Substitutions in an antibody Fv designed against UPF0122 protein FN1394

The site on Fusobacterium nucleatum UPF0122 protein FN1394 posed a problem of mixed chemistry: its mostly helical surface set aliphatic and aromatic side chains among both acidic and basic ones. All structures and binding outcomes here came from computation, with nothing measured.

Target: MILDEFVEIANLLEIYSSLLSEKQKEYLEDHFENDLSLSEIAKNNNVSRQAIYDNIKRGVALLYDYEDKLKFYQMKKNIRKELVDLKEDFTKENLEKIIENLL

Starting Fv: VH: EVQLVQSGAEVKKPGASVKVSCKASGYTSTGLFDHWVRQAPGQGLEWIGGIEGDSGSAYYRRKFQGRVTMTADTSTSTVYMELSSLRSEDTAVYYCAREALLEDDGVSLIAYWGQGTLVTVSS VL: DVQVTQSPSSLSASVGDRVTITCRSSQSLSDFDYPTDVSWYLHKPGKAPQLLIYDASSRASGVPDRFSGSGSGTDFTLTISSLQPEDFATYYCLQDYLLILTFGQGTKVEIK

The predicted pose of the binder on its target:
Amino acid sequence: MILDEFVEIANLLEIYSSLLSEKQKEYLEDHFENDLSLSEIAKNNNVSRQAIYDNIKRGVALLYDYEDKLKFYQMKKNIRKELVDLKEDFTKENLEKIIENLL
Amino acid sequence: EVQLVQSGAEVKKPGASVKVSCKASGYTSTGLFDHWVRQAPGQGLEWIGGIEGDSGSAYYRRKFQGRVTMTADTSTSTVYMELSSLRSEDTAVYYCAREALLEDDGVSLIAYWGQGTLVTVSS
Amino acid sequence: DVQVTQSPSSLSASVGDRVTITCRSSQSLSDFDYPTDVSWYLHKPGKAPQLLIYDASSRASGVPDRFSGSGSGTDFTLTISSLQPEDFATYYCLQDYLLILTFGQGTKVEIK
Repeated sequence: MILDEFVEIANLLEIYSSLLSEKQKEYLEDHFENDLSLSEIAKNNNVSRQAIYDNIKRGVALLYDYEDKLKFYQMKKNIRKELVDLKEDFTKENLEKIIENLL
Repeated sequence: EVQLVQSGAEVKKPGASVKVSCKASGYTSTGLFDHWVRQAPGQGLEWIGGIEGDSGSAYYRRKFQGRVTMTADTSTSTVYMELSSLRSEDTAVYYCAREALLEDDGVSLIAYWGQGTLVTVSS
Repeated sequence: DVQVTQSPSSLSASVGDRVTITCRSSQSLSDFDYPTDVSWYLHKPGKAPQLLIYDASSRASGVPDRFSGSGSGTDFTLTISSLQPEDFATYYCLQDYLLILTFGQGTKVEIK
């Protein structure tokens, strides 16, 4: 469902927003984090709804490209899973495995 | 006005990789997206992914994630698609396609297509 | 994922016939206040696809007046008012949702 993609984009935005231009970050945060419609963002910025959509599209492409190259979101999810698993079987050996996987 | 010329047909074995090129002439695109679309025999058009030429930002349909890489060389106005771990079902004609901006602000859509490159995967 | 369904999958027609092809999306772009990005393409074997209609109803440059598009929301239509010999081809609708491009499965228009 498209709503699942909205959550994914919001997570990527949390990680990578500082790499976006200020305007692009603002539009993406307004839409995906603050639930503003494209019409509302357009009105607030005195631009067309189409211009906002095009900018959002380019910003989302950048977020996915950053994740494809850097994989920080995937790494964060993997580390979280490893730490949850460690809670279930807490040994020095298992902790050392997690440390080795990080670098 | 804009012409997209693709590299020639390829015959590959399963497990190999193929790299298809797409060179634009008569127009230098900035800020626009180039796309790759394929058509397997007896099937419809299937979008693979796209790339923004200036940034080199590529994004792929999830089905192809991990097997496809798209790159751009702005100095030669050429984009590339490489598909790895080929299977027989990857046999298709592969098209590059380029967006054009509408006179109305902000909307881009696929307006120009290459001639297609047949990739045959057989043992 | 957005799914795009064309109807019919194929049809047989004669020169001069009026042909109507429909495209239905599982998700309206207007539900999210997005602009409409439905476009229509013509494809013949051995040739590159050709843009016919963009933004649901606008004809691309050089496309004859017999081609028209309409629709909004989830339902879109391509109409060929008087089919010509060069119009026997496969037609595709395309919906662009953010970055995801989804083609309909195609409608093959064959000579009767």

Binder residues carry the prefix H: (heavy) or L: (light), and target residues have none. Numbering is sequential along each chain. Each round modified the current lead, initially the starting Fv.

Round 1. L:Phe32 to Tyr was paired with L:Tyr97 to Pro. Both original rings touched Ile2, and L:Phe32 also met Phe6. Predicted affinity was unaltered, and the lead stood. L:Tyr32 hydrogen-bonded to the Ile2 backbone while the proline only grazed Leu3 and Phe6, so gain and loss may have cancelled.

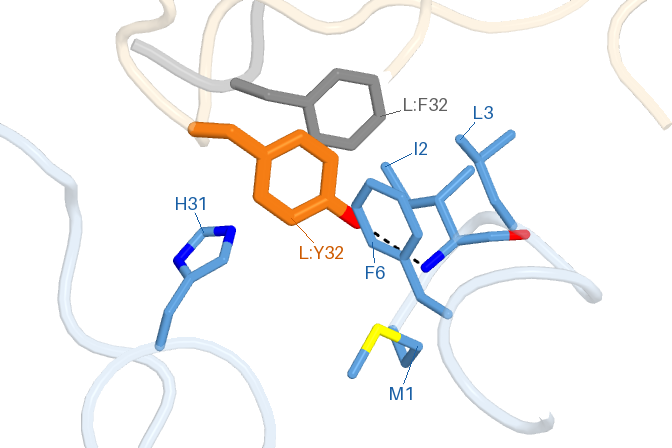
L:Phe32 to Tyr near Ile2, Phe6 and His31, with the old side chain gray, the new orange and target residues blue. Here and below, any dashes link polar atoms that lie close in one sampled model; the text counts only contacts that most of the models share.

Round 2. H:Gly31 to Asp accompanied H:Ser57 to Ala. The glycine had no stable contact; the serine touched Leu62 and hydrogen-bonded to Asp65. Modelled engagement intensified, and both were carried forward. The H:Asp31 backbone bonded to Arg58, which also gained a salt bridge from H:Glu52, while H:Ala57 lay against Ala61, Leu62 and Asp65. Either polar anchoring or closer nonpolar packing could have been responsible.

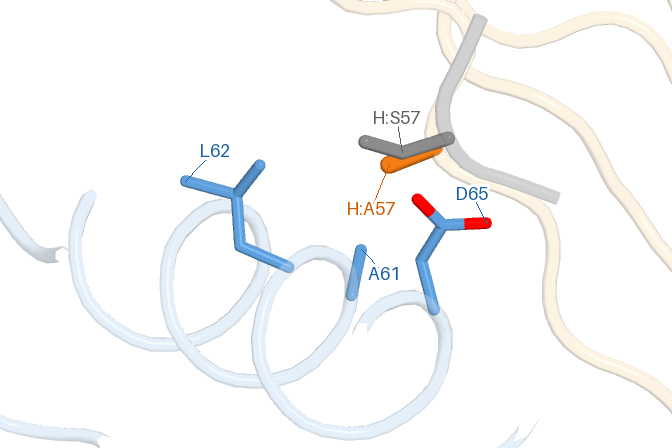
H:Ser57 to Ala beside Ala61, Leu62 and Asp65.

Round 3. L:Phe32 to Met and L:Pro35 to Met replaced a ring touching Ile2 and Phe6 and a proline resting on Tyr53. The variant was predicted to be a looser partner and was dropped. L:Met32 kept only Phe6; L:Met35 reached Arg49 and Tyr53. Losing aromatic packing or proline's rigidity may have hurt.

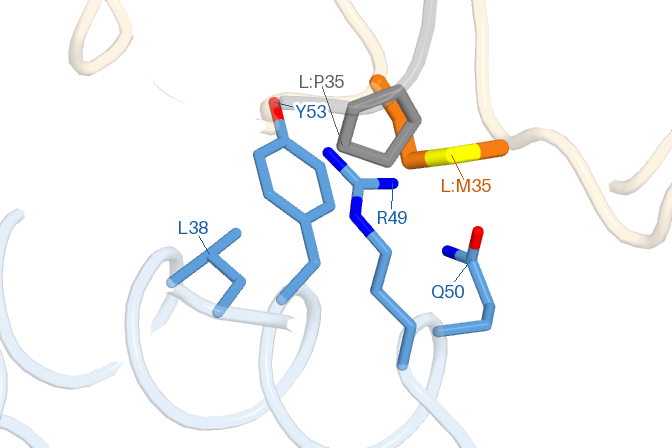
L:Pro35 to Met near Arg49 and Tyr53.

Round 4. L:Asp37 to Asn was combined with L:Ile100 to Phe. The aspartate had grazed Lys57, and the isoleucine lacked a steady partner. Predicted binding was enhanced, making this the current lead. L:Asn37 hydrogen-bonded to Tyr53, L:Phe100 met Tyr64, and H:Glu99 replaced L:Asp96 in bridging to Lys57. Engaging either tyrosine plausibly helped.

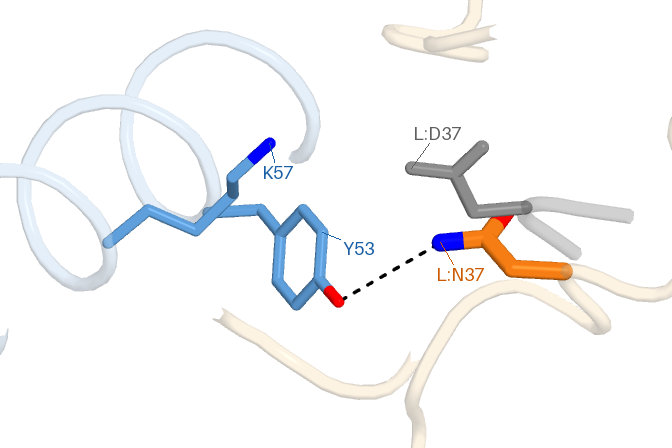
L:Asp37 to Asn beside Tyr53 and Lys57.

Round 5. H:Asp104 to Ser and H:Gly106 to Asn changed a noncontacting residue and one that brushed Gln50. The computed grip neither tightened nor loosened, and neither was kept. H:Asn106 lay against Gln50 and bonded to it through the backbone, apparently to little effect.

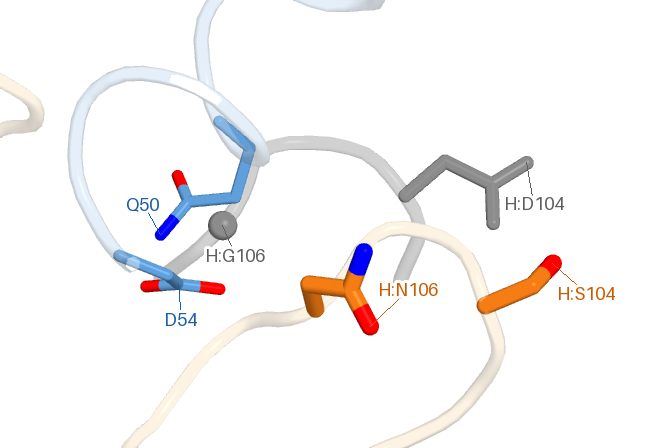
H:Gly106 to Asn and H:Asp104 to Ser, with Gln50 and Asp54.

Round 6. H:Asp105 to Ala, at a residue skimming Gln50, joined L:Phe32 to Tyr, at the ring on Ile2 and Phe6. The variant was expected to attach with equal firmness and was set aside. The alanine made no stable contact, and the tyrosine bonded to the Met1 backbone. Lys57 switched back to L:Asp96, suggesting that either acidic partner could serve.

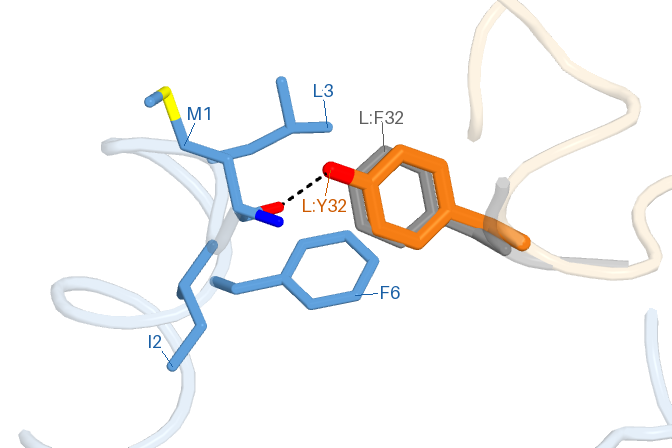
L:Phe32 to Tyr among Met1, Ile2, Leu3 and Phe6.

Round 7. H:Asp31 to Gly and L:Tyr97 to Phe altered residues that contacted Arg58 and Ile2, respectively. Predicted affinity was slightly compromised, so the lead remained. L:Phe97 met Leu3 and Phe6, but Arg58 lost its backbone hydrogen bond from H:31 and its bridge to H:Glu52. This mirrored round 2, hinting that flexible glycine supported that arrangement poorly.

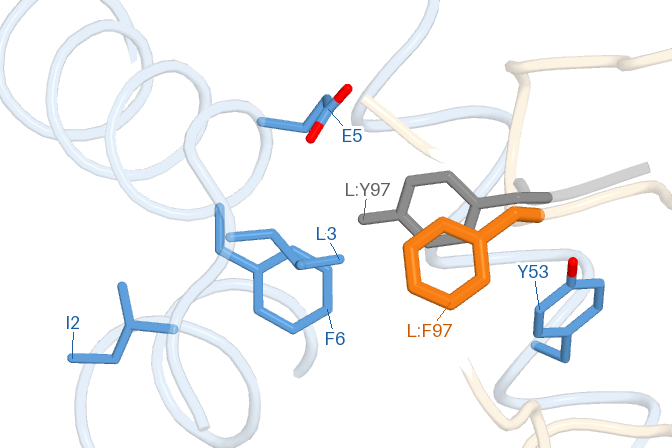
L:Tyr97 to Phe near Ile2, Leu3 and Phe6.

Round 8. H:Ala57 to Arg, over Ala61, Leu62 and Asp65, came with H:Asp104 to Thr, off the interface. Modelled engagement faded, and both were discarded. The arginine no longer touched Ala61, and H:Asp31 and H:Phe33 released Arg58. Its bulk may have displaced neighbouring loops, although H:Asp105 also approached the like-charged Asp54.

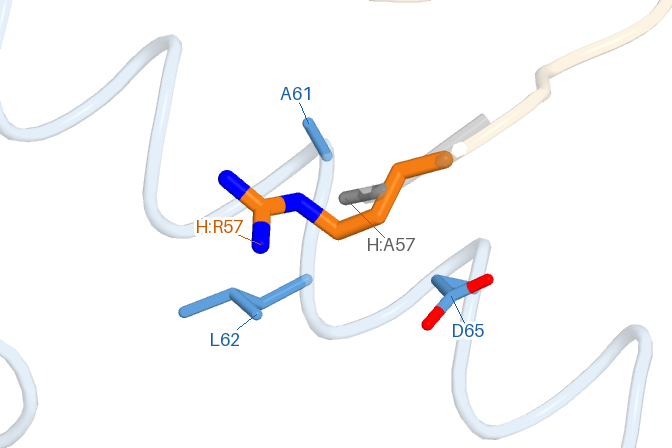
H:Ala57 to Arg beside Ala61, Leu62 and Asp65.

Round 9. L:Leu99 to Ile alone reshaped a side chain lying on Lys57, Val60 and Ala61. The target was predicted to find this a tighter partner, and it became the current lead. Isoleucine retained those contacts and added Tyr64. Branching nearer the backbone probably fitted this nonpolar helix face better.

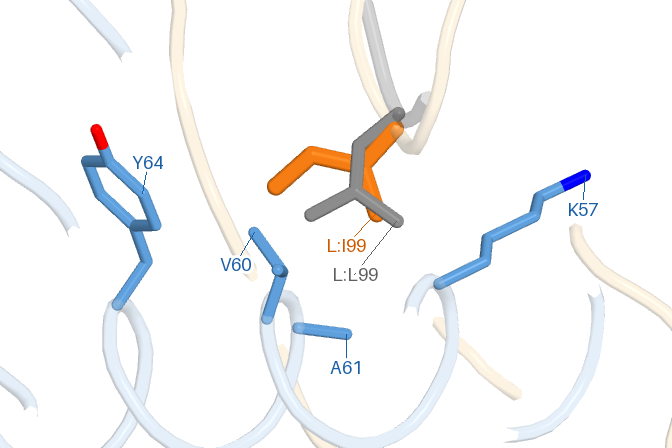
L:Leu99 to Ile with Lys57, Val60, Ala61 and Tyr64.

Round 10. H:Asp105 to Ala and L:Phe32 to Tyr recurred, with the aspartate backbone now bonded to Gln50 and the ring on Met1 and Phe6. Computed binding was maintained, and the lead stood. The alanine lost Gln50, while tyrosine reproduced the ring's packing, its hydroxyl seemingly adding little.

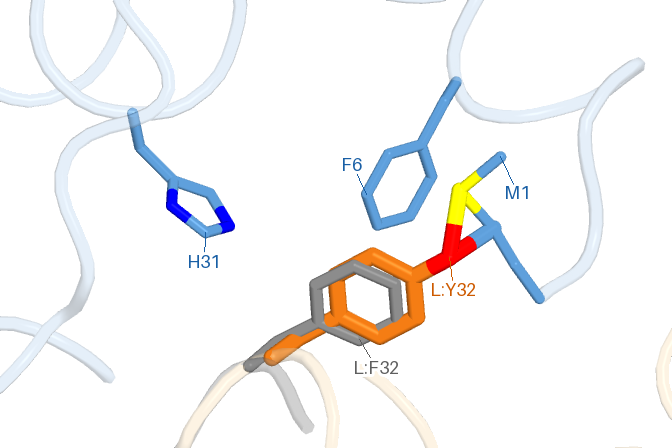
L:Phe32 to Tyr near Met1, Phe6 and His31.

Round 11. H:Asp104 to Glu lengthened an acid with no lasting target contact. The predicted grip was unchanged, as was the lead. Glutamate likewise found no partner, which probably explained the indifference.

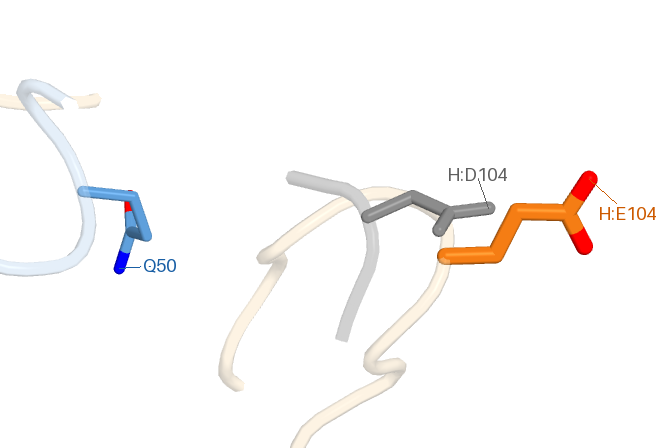
H:Asp104 to Glu, shown with Gln50.

Round 12. H:Glu52 to Tyr replaced the acid bridging Arg58, and H:Ala57 to Arg the methyl over Ala61, Leu62 and Asp65. Attachment was modelled as equally firm, and neither was adopted. The tyrosine rested on Arg58 and Ala61, while H:Asp54 took over the bridge. The arginine retained Ala61 and paired with Asp65 but neared the positive Lys69. Its effect may therefore have depended on its neighbours, given round 8.

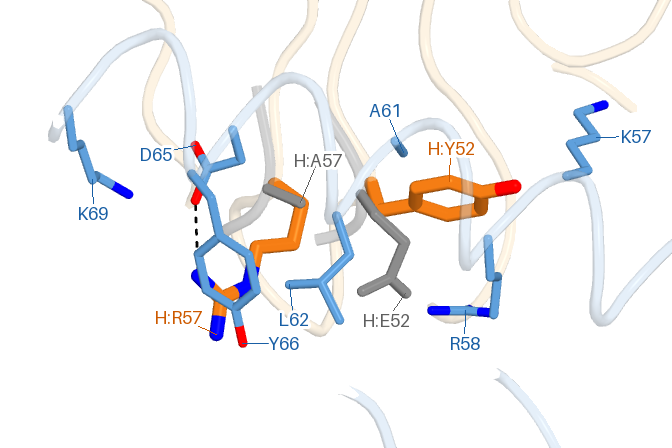
H:Ala57 to Arg and H:Glu52 to Tyr near Arg58, Ala61, Asp65 and Lys69.

Round 13. H:Glu99 to Gly and L:Phe100 to His changed the salt-bridge partner of Lys57 and the ring against Glu5 and Tyr64. Predicted affinity was compromised, and the pair was dropped. Glycine made no steady contact; histidine hydrogen-bonded to Glu5 but left Tyr64. The cost could have come from lost charge pairing, lost aromatic packing or both.

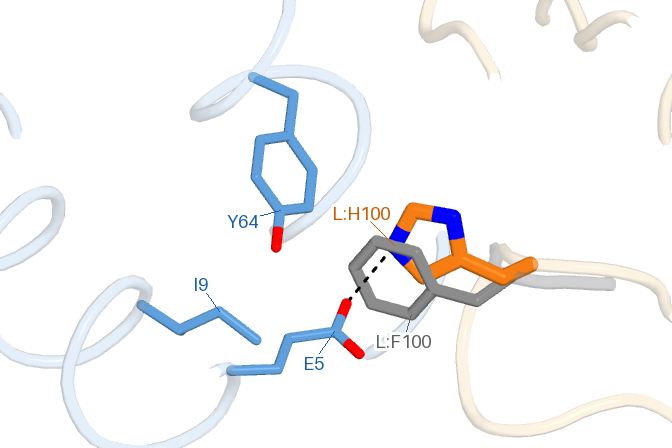
L:Phe100 to His among Glu5, Ile9 and Tyr64.

Round 14. L:Gln27 to Phe replaced a residue touching Met1 and Leu3. Modelled engagement remained steady, leaving the lead in place. The ring settled on Leu3 and Phe6, apparently an even trade.

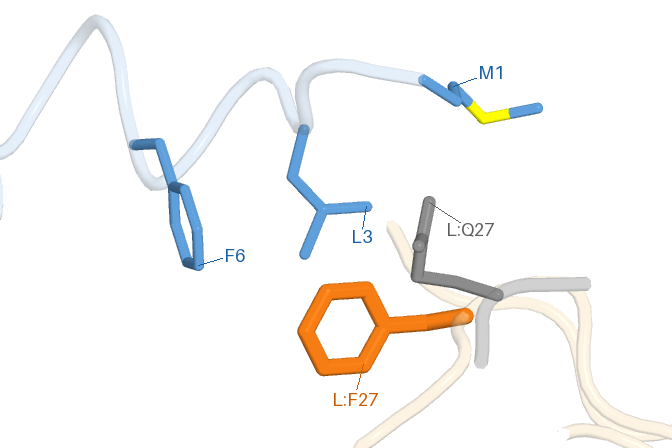
L:Gln27 to Phe beside Met1, Leu3 and Phe6.

Round 15. H:Asp104 to Glu and L:Leu101 to Gln involved residues without stable target contacts. The variant was predicted to be an unchanged partner and was not retained. Neither replacement engaged the target, and contacts gained elsewhere brought no evident benefit.

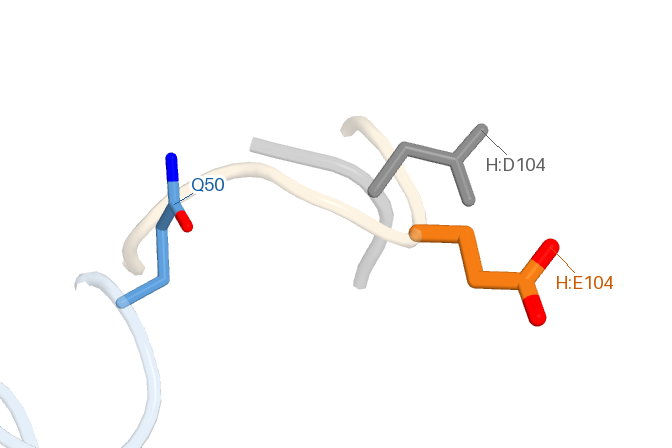
H:Asp104 to Glu, drawn with Gln50.

Round 16. H:Tyr59 to Trp enlarged a ring on Ala61 and Tyr64, and H:Gly106 to Ser changed a residue grazing Gln50. Predicted binding was maintained, and neither advanced. Tryptophan kept only Ala61, while the serine backbone bonded to Gln50, possibly offsetting that loss.

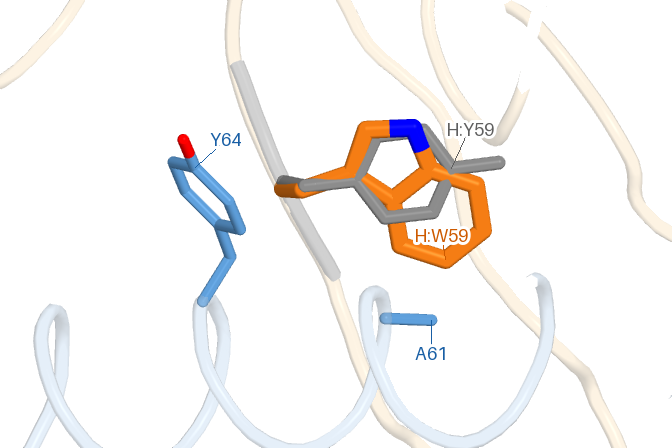
H:Tyr59 to Trp beside Ala61 and Tyr64.

Round 17. H:Asp31 to Gln neutralized a residue whose backbone bonded to Arg58. The computed grip neither tightened nor loosened, so aspartate stayed. Glutamine preserved the bond, suggesting that negative charge was dispensable here.

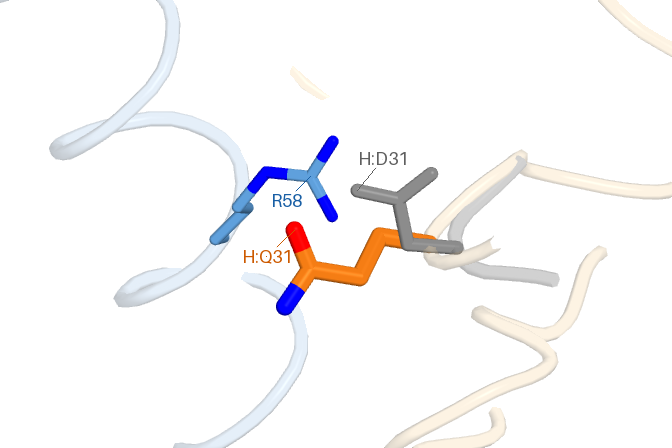
H:Asp31 to Gln beside Arg58.

Round 18. H:Ala58 to Arg extended a residue bonded to Asp65 through its backbone. The variant was expected to attach just as firmly and was not adopted. Arginine added salt bridges to Asp65 and Asp68, while H:Gln65 lost its bond to Asp68. That loss, with the cost of stripping water from charges, may have consumed the gain.

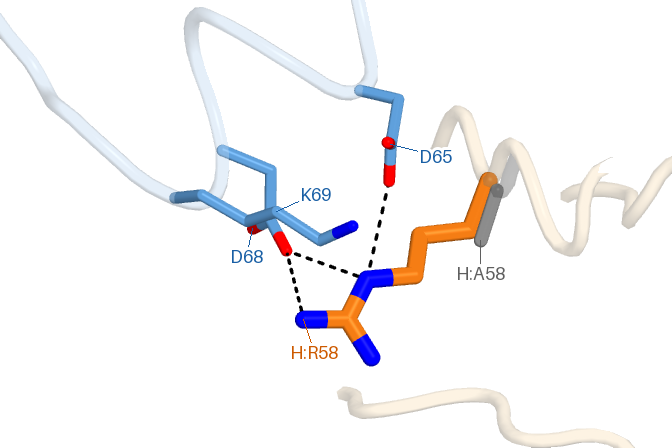
H:Ala58 to Arg near Asp65, Asp68 and Lys69.

The best design was the lead from round 9, predicted to bind far better than the starting Fv. It carried H:Gly31 to Asp, H:Ser57 to Ala, L:Asp37 to Asn, L:Leu99 to Ile and L:Ile100 to Phe.

Final Fv: VH: EVQLVQSGAEVKKPGASVKVSCKASGYTSTDLFDHWVRQAPGQGLEWIGGIEGDSGAAYYRRKFQGRVTMTADTSTSTVYMELSSLRSEDTAVYYCAREALLEDDGVSLIAYWGQGTLVTVSS VL: DVQVTQSPSSLSASVGDRVTITCRSSQSLSDFDYPTNVSWYLHKPGKAPQLLIYDASSRASGVPDRFSGSGSGTDFTLTISSLQPEDFATYYCLQDYLIFLTFGQGTKVEIK

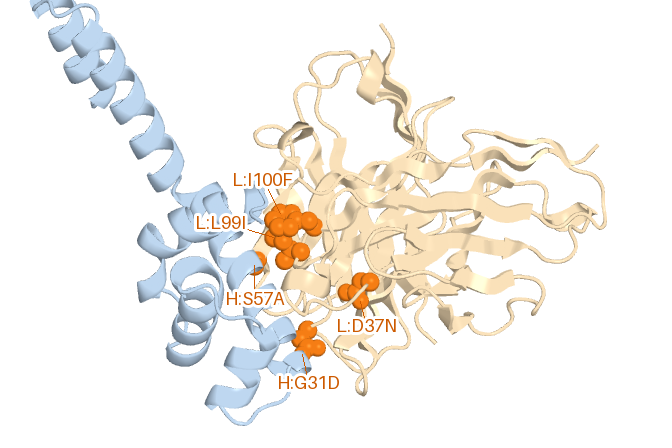
The final complex, with the target pale blue, the binder pale orange and side chains differing from the start as orange spheres.

The predictions favored close nonpolar packing along the helix from Lys57 to Asp65. Isoleucine at L:99 was the only individually isolated gain. Phenylalanine at L:100 and small alanine at H:57 fitted the same pattern but arrived in pairs, as did L:Asn37, whose Tyr53 bond did not persist. The models also favored acidic partners for Lys57 and Arg58, supplied by H:Glu99 and H:Glu52, and a backbone bond to Arg58 from Asp or Gln at H:31. Elsewhere, an aromatic L:32 covered Phe6, L:Asp33 bonded to Ser37 and Ser39, and L:Tyr34, L:Pro35 and L:Leu98 surrounded Tyr53.

On evidence from paired substitutions only, the predictions argued against glycine at H:31 or H:99, methionines at L:32 and L:35, histidine at L:100 and, in one of its two settings, arginine at H:57. Extra bonds to Gln50, the target's N-terminal backbone or the Asp65 and Asp68 patch brought no predicted advantage.